# Minibinder interface with L-threonylcarbamoyladenylate synthase

The target is L-threonylcarbamoyladenylate synthase from Cyanophyceae.

Target sequence: MQTKTAKRSSNLIPEIARYLAAGEVVVLPTDTVYALVADAFNPDAVAKLKQLKQITHLQPMTVLTHQEKAAQIVEVSRSAAQMMSHFPYPVTMIMPAKATLPESITNGFKNVFVVCPDRFMYDLIAYVPNPMVCAAAAVSSDVKVKTFDMAMQFFDGKVPLIVDGGKSSYGRSGTLVDFSLDVPTIMTFGPVSLDDLRPLVPGIVIASHLMK

Starting minibinder sequence: SEEERRRRWEDHILRVIHVGQAILEFSEDPELRREIRRRLREHAEHMERNRGRLDPAFAERARRAFEETLERFSR

Backbone model:
Amino acid sequence: MQTKTAKRSSNLIPEIARYLAAGEVVVLPTDTVYALVADAFNPDAVAKLKQLKQITHLQPMTVLTHQEKAAQIVEVSRSAAQMMSHFPYPVTMIMPAKATLPESITNGFKNVFVVCPDRFMYDLIAYVPNPMVCAAAAVSSDVKVKTFDMAMQFFDGKVPLIVDGGKSSYGRSGTLVDFSLDVPTIMTFGPVSLDDLRPLVPGIVIASHLMK
Amino acid sequence: SEEERRRRWEDHILRVIHVGQAILEFSEDPELRREIRRRLREHAEHMERNRGRLDPAFAERARRAFEETLERFSR
Repeated sequence: MQTKTAKRSSNLIPEIARYLAAGEVVVLPTDTVYALVADAFNPDAVAKLKQLKQITHLQPMTVLTHQEKAAQIVEVSRSAAQMMSHFPYPVTMIMPAKATLPESITNGFKNVFVVCPDRFMYDLIAYVPNPMVCAAAAVSSDVKVKTFDMAMQFFDGKVPLIVDGGKSSYGRSGTLVDFSLDVPTIMTFGPVSLDDLRPLVPGIVIASHLMK
Repeated sequence: SEEERRRRWEDHILRVIHVGQAILEFSEDPELRREIRRRLREHAEHMERNRGRLDPAFAERARRAFEETLERFSR
């Protein structure tokens, strides 16, 4: 397979959408890390993504969505809606899945992850008709794909498109917040802190395992 | 009812696995990762001691999920 490369630009969004609609998996830059991305409602594309990432069937996947589209696929609490109104933002939200998400996404779990880390992803979400599934573009748990050169090293020849966004500005996964609980709860820290999140989602707390 | 209590416990087990996997996947803090692995082992052992109170197919699926999670994130 011959991999096309192109520099990140809003002009690429229609072309990216065509790859996704064809059931392809692409590598896209995000401010957190480079990501494998596929159409969440295409089971063959999801399977291809899982194979490239080496994901087992025993964990739920991550979906790319935002406040205008999230209710199609996840239960959106008042606090979750507050967080999403600030998207794009480098948080990973745990949210209850709706029956509209296929089993291949949920893997029998009640919750999934939701992200929208940057403006490029936000604009892509707004453009494509279906939700997208993603995974950090890493071949092992110890490696974060933070640069275009790394994305090429690992995925050139394995996907039809790798988009060049240079170096990911955060270089790590978003702060993990559980919105499936009565009180939104930070489960582990990424780029943003409790002080960053508290004014955006009043009443947010940190999990007891973080207080030591 | 007993069925409602079983389903609540099964839902709790799934949440423990899912949140544990997420923390192990996303955290770079070795002390937190060690604590989460310990908690996952404790939950798995508790589930095994009480396996007869769970749906058998669920219990086996959960056992495998605990085991695979601890194996994948052993470091």

Every structure and outcome here reflects how a prediction model sees the interface, and none is a laboratory measurement.

## Position 21 and the binder's C-terminal region

The first design pairs Q21Y in binder helix 1 with E68L in helix 3, and it outperforms the start in silico. Q21 hydrogen bonds to the backbone of target L58; Y21 gives that up, stays against target Q59 and reaches target F113. L68 keeps the contact with target L58 and adds target T56, while a hydrogen bond to target Q59 passes from binder R72 to T69. Added nonpolar packing may explain the gain, though neither mutation can be credited alone. Both are carried forward.

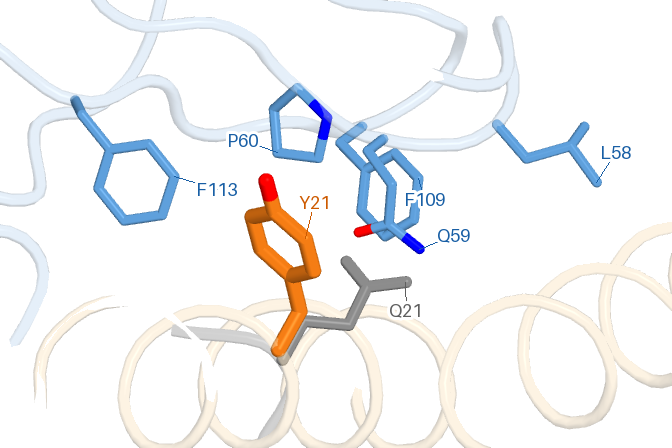
Q21Y near target L58, Q59 and F113, with the old side chain in gray, the new one in orange and target residues in blue. Here and below, any dashes link polar atoms that lie close in one sampled model; the text goes by what most predictions agree on, which may be fewer bonds.

Y21I underperforms the running best in silico. Isoleucine still meets target Q59 but loses target F113, and binder T69 loses its hydrogen bond to Q59. A short, branched side chain seems unable to span the gap that the ring bridges, so Y21 stays.

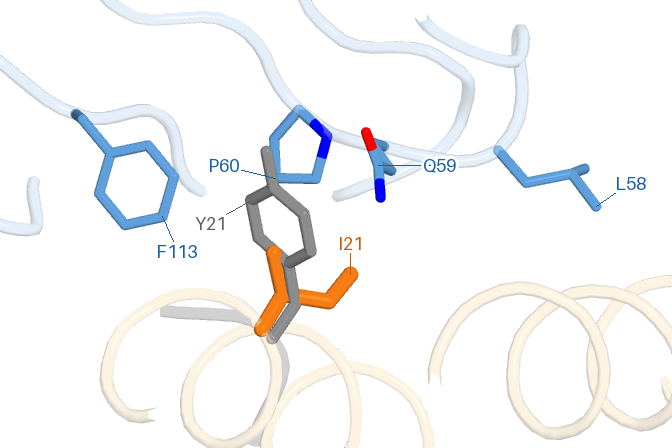
Y21I with target L58, Q59, P60 and F113.

R75T, at the binder's C-terminus, makes no appreciable difference to the prediction and is not kept. Arginine and threonine both only graze target D142, so the positive charge appears to contribute little.

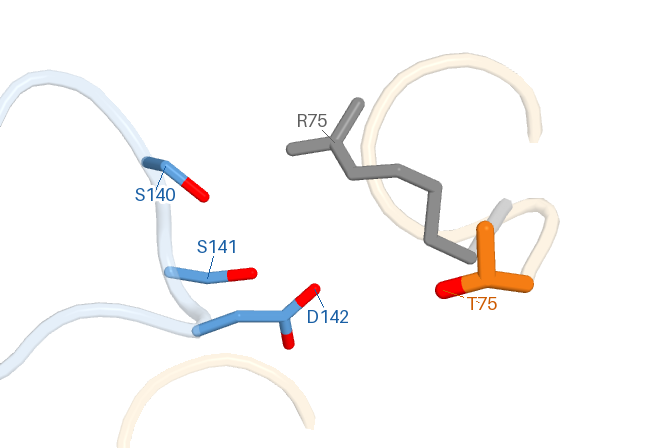
R75T beside target S140, S141 and D142.

Reversing a charge in helix 3 with R72E leaves the design level with the running best. R72 sits close to the similarly charged target K53, whereas E72 just brushes target T56, H57 and S141. The backbone of binder I17 also gains a hydrogen bond to target Q59. Removing the apparent repulsion brings no net benefit, and R72 remains.

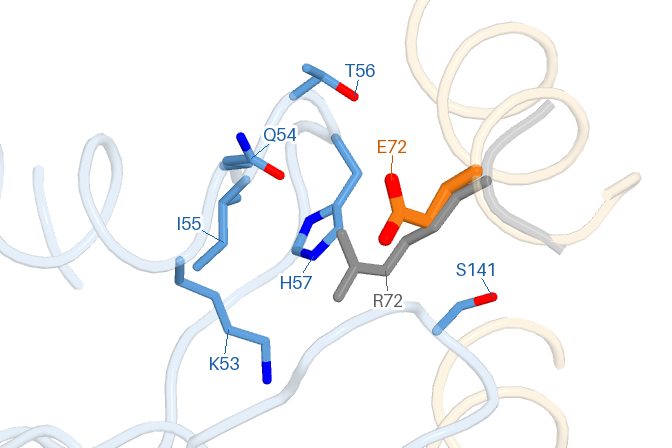
R72E among target K53, T56, H57 and S141.

## Helix 1 and its adjoining loop along the target's strands

With R15Y in helix 1, the design outperforms the running best in silico. R15 forms a salt bridge with target D178 and rests on target L181. Tyrosine keeps the L181 contact and both hydrogen bonds to D178 and lies against it. A rigid ring with a polar tip plausibly suits this mixed patch better than a flexible, charged chain does. Y15 is carried forward.

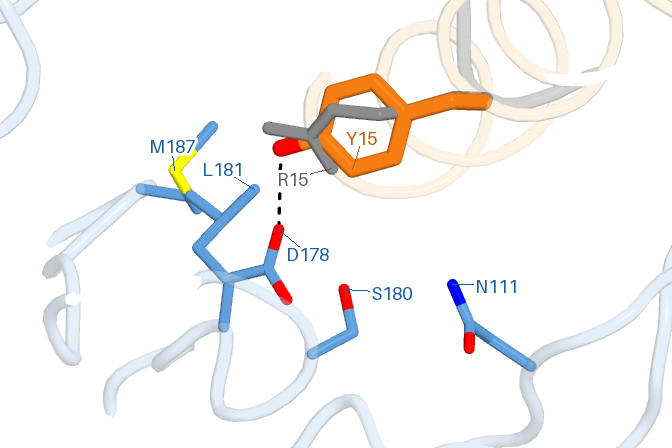
R15Y with target D178, S180 and L181.

Farther along helix 1, F26Y ties with the running best. F26 nestles among target T92, F113, S173 and L176. Tyrosine adds a hydrogen bond to T92 and trades F113 for target G174, while binder Y15 loses its packing against target D178. The gains and losses may cancel, and the mutation is dropped.

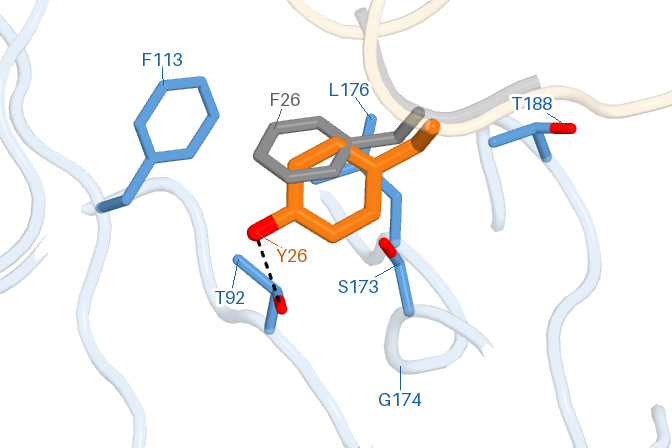
F26Y among target T92, F113, S173, G174 and L176.

F26I also comes out about even. Isoleucine keeps target T92, S173 and L176 and meets T188 in place of F113. Nearby, binder V19 and A22 pick up target M187 and L176 respectively, while binder Y21 loses F113. The site apparently accepts hydrophobic bulk without requiring a ring. F26 is retained.

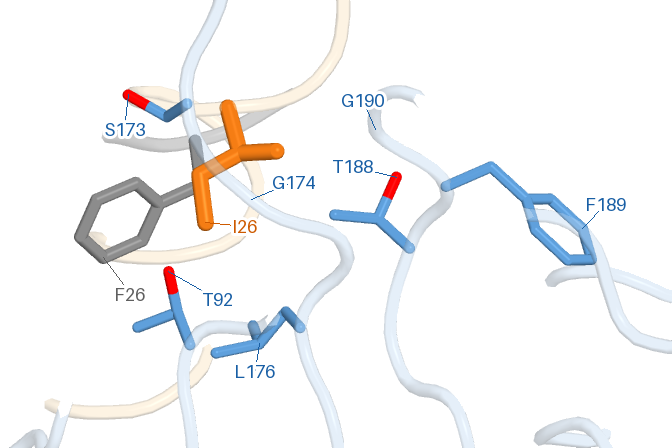
F26I among target T92, S173, L176 and T188.

In the loop after helix 1, E28Q is neutral in silico and is set aside. E28 only skims target K144 and R172, and Q28 skims R172 alone. With no firm salt bridge to lose, removing the charge probably costs little.

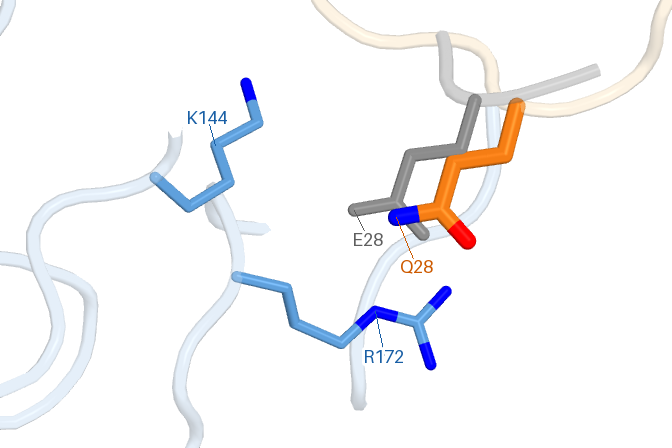
E28Q near target K144 and R172.

The Y15F design underperforms the running best in silico. The ring still lies on target L181, but both the hydrogen bond and the packing with target D178 disappear. Binder Y21 also loses its hold on target H57. Since only a hydroxyl is removed, that group likely accounts for much of tyrosine's value here, and Y15 stays.

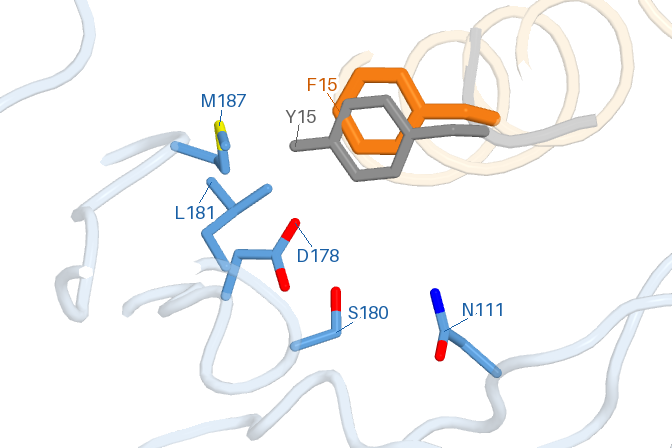
Y15F with target D178, S180 and L181.

## Around target Q59 and F113

T69N in helix 3 performs on a par with the running best. Threonine hydrogen bonds to target Q59, whereas asparagine finds no lasting partner on the target. That bond therefore looks dispensable, although T69 is left in place.

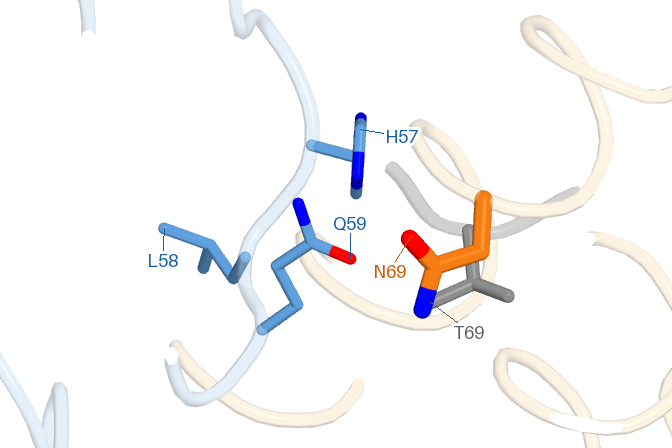
T69N near target H57, L58 and Q59.

Combining H18K in helix 1 with R33T in helix 2 gives a design that underperforms the running best in silico. H18 fits among target P60, F109, N111, V112 and F113. Lysine loses V112, and neighboring binder I17 comes away from F109. Position 33 makes no consistent target contact as either residue. Placing a flexible, charged chain in a largely nonpolar site is the likelier cause, but an effect of R33T on the binder's helix cannot be excluded. Neither mutation is kept.

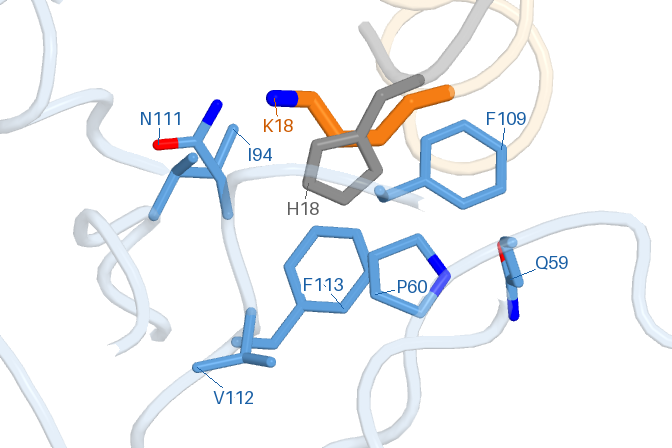
H18K among target P60, F109, N111, V112 and F113.

A22G, in helix 1, outperforms the running best in silico. Alanine's methyl group presses on target F113, while glycine makes only glancing contact with target F113 and L176. Binder H18 now reaches target I94 and hydrogen bonds to the backbone of target N111, and binder V19 meets target M187. In exchange, binder Y21 loses target H57, and binder T69 loses its bond to target Q59. Glycine usually destabilizes a helix, but here the missing methyl may let its neighbors settle closer to the target. G22 joins the running best.

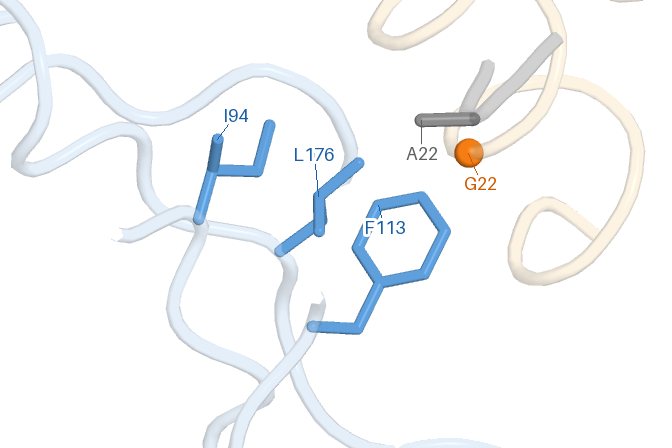
A22G facing target I94, F113 and L176.

R72S leaves the prediction essentially unchanged. In the running best, R72 hydrogen bonds to the backbone of target K53 and Q54, though it still lies near the positive charge of K53. Serine bonds to target Q59 instead, and both residues use their own backbone to bond with target S141. The side chain seems to matter little, as R72E also suggests, and the mutation is not adopted.

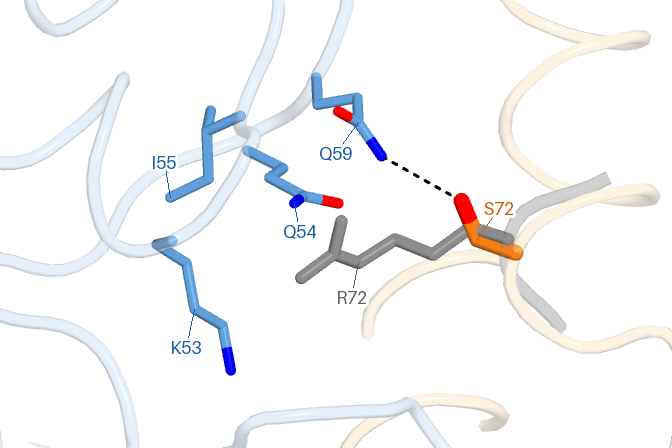
R72S with target K53, Q54, I55 and Q59.

## The loop after helix 1 and the tip of helix 3

The loop mutation S27Y underperforms the running best in silico by a wide margin. Serine sits against target T188 and hydrogen bonds to it. Tyrosine touches target T188 and L210 but makes no such bond. Binder H18 also loses target I94 and its bond to the N111 backbone, and binder V19 loses target M187, the very contacts that arrive with A22G. The bulky ring may be levering helix 1 out of position. S27 stays.

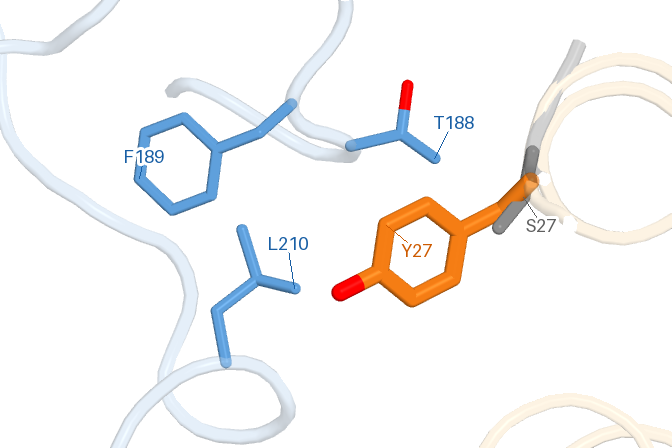
S27Y beside target T188, F189 and L210.

One residue along, E28D matches the running best. Glutamate lies loosely near target K144, G171 and R172, while aspartate forms a salt bridge with R172. The contacts do not explain why this brings no benefit, and E28 is retained.

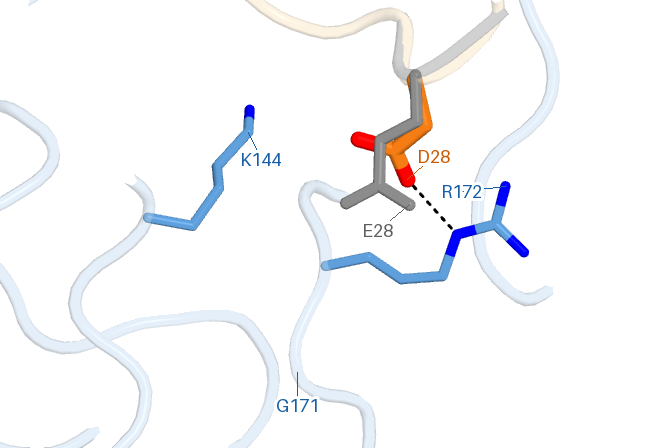
E28D near target K144, G171 and R172.

F73Q, in helix 3, underperforms the running best in silico. Phenylalanine lies against target S141, whereas glutamine hardly reaches target S141 or D142. The backbone of binder R72 also loses its hydrogen bond to S141. The ring may hold this end of the helix against the target, and a new contact between binder I36 and target H209 does not appear to compensate. F73 stays.

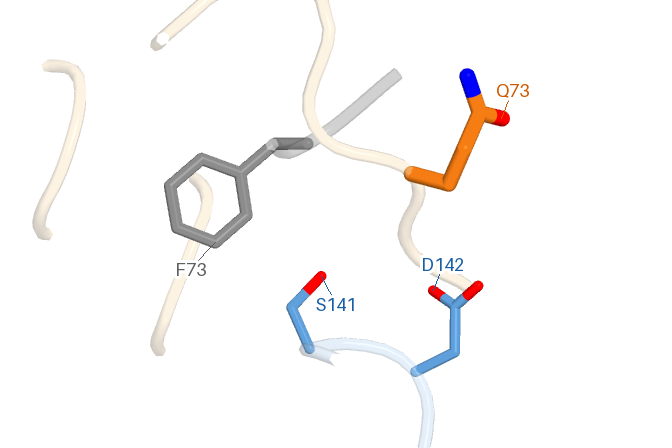
F73Q beside target S141 and D142.

## The whole interface

The best design overall carries R15Y, Q21Y, A22G and E68L. It far outperforms the start in silico, and its interface is predicted with confidence.

Final minibinder sequence: SEEERRRRWEDHILYVIHVGYGILEFSEDPELRREIRRRLREHAEHMERNRGRLDPAFAERARRAFELTLERFSR

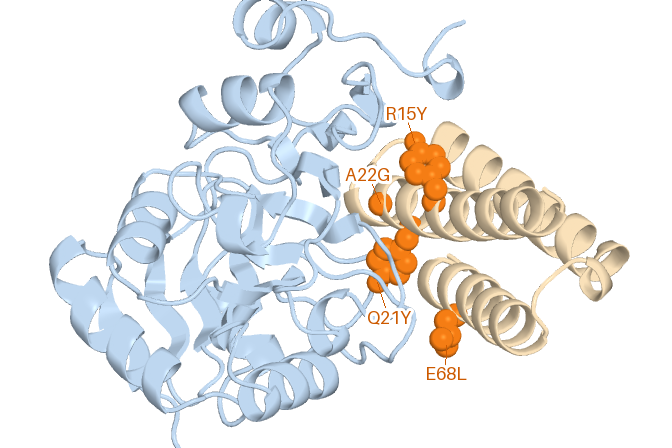
The whole complex, with the target in pale blue, the binder in pale orange and the side chains that differ from the start as orange spheres.

The predictions favor an interface carried mainly by binder helix 1. Position 15 does best with tyrosine, which offers a ring to target L181 and a hydroxyl to target D178. Position 21 favors tyrosine over isoleucine beside target Q59 and P60. Glycine is preferred to alanine at 22, apparently leaving room for binder H18 to sit among target I94, F109, N111 and F113. Position 26 accepts phenylalanine, tyrosine or isoleucine. Binder D11, L14, I17 and I23 also touch the target, but their preferences are untested.

Beyond that helix, the predictions favor a small hydrogen-bonding residue at 27 against target T188 and phenylalanine at 73 against target S141. Leucine at 68 fits beside target L58, though its contribution is never isolated. Binder positions 28, 69, 72 and 75 tolerate the polar and charge changes tried, without gain. The changes to avoid are bulk at 27 above all, loss of the hydroxyl at 15, loss of the ring at 21 or 73, and probably lysine at 18.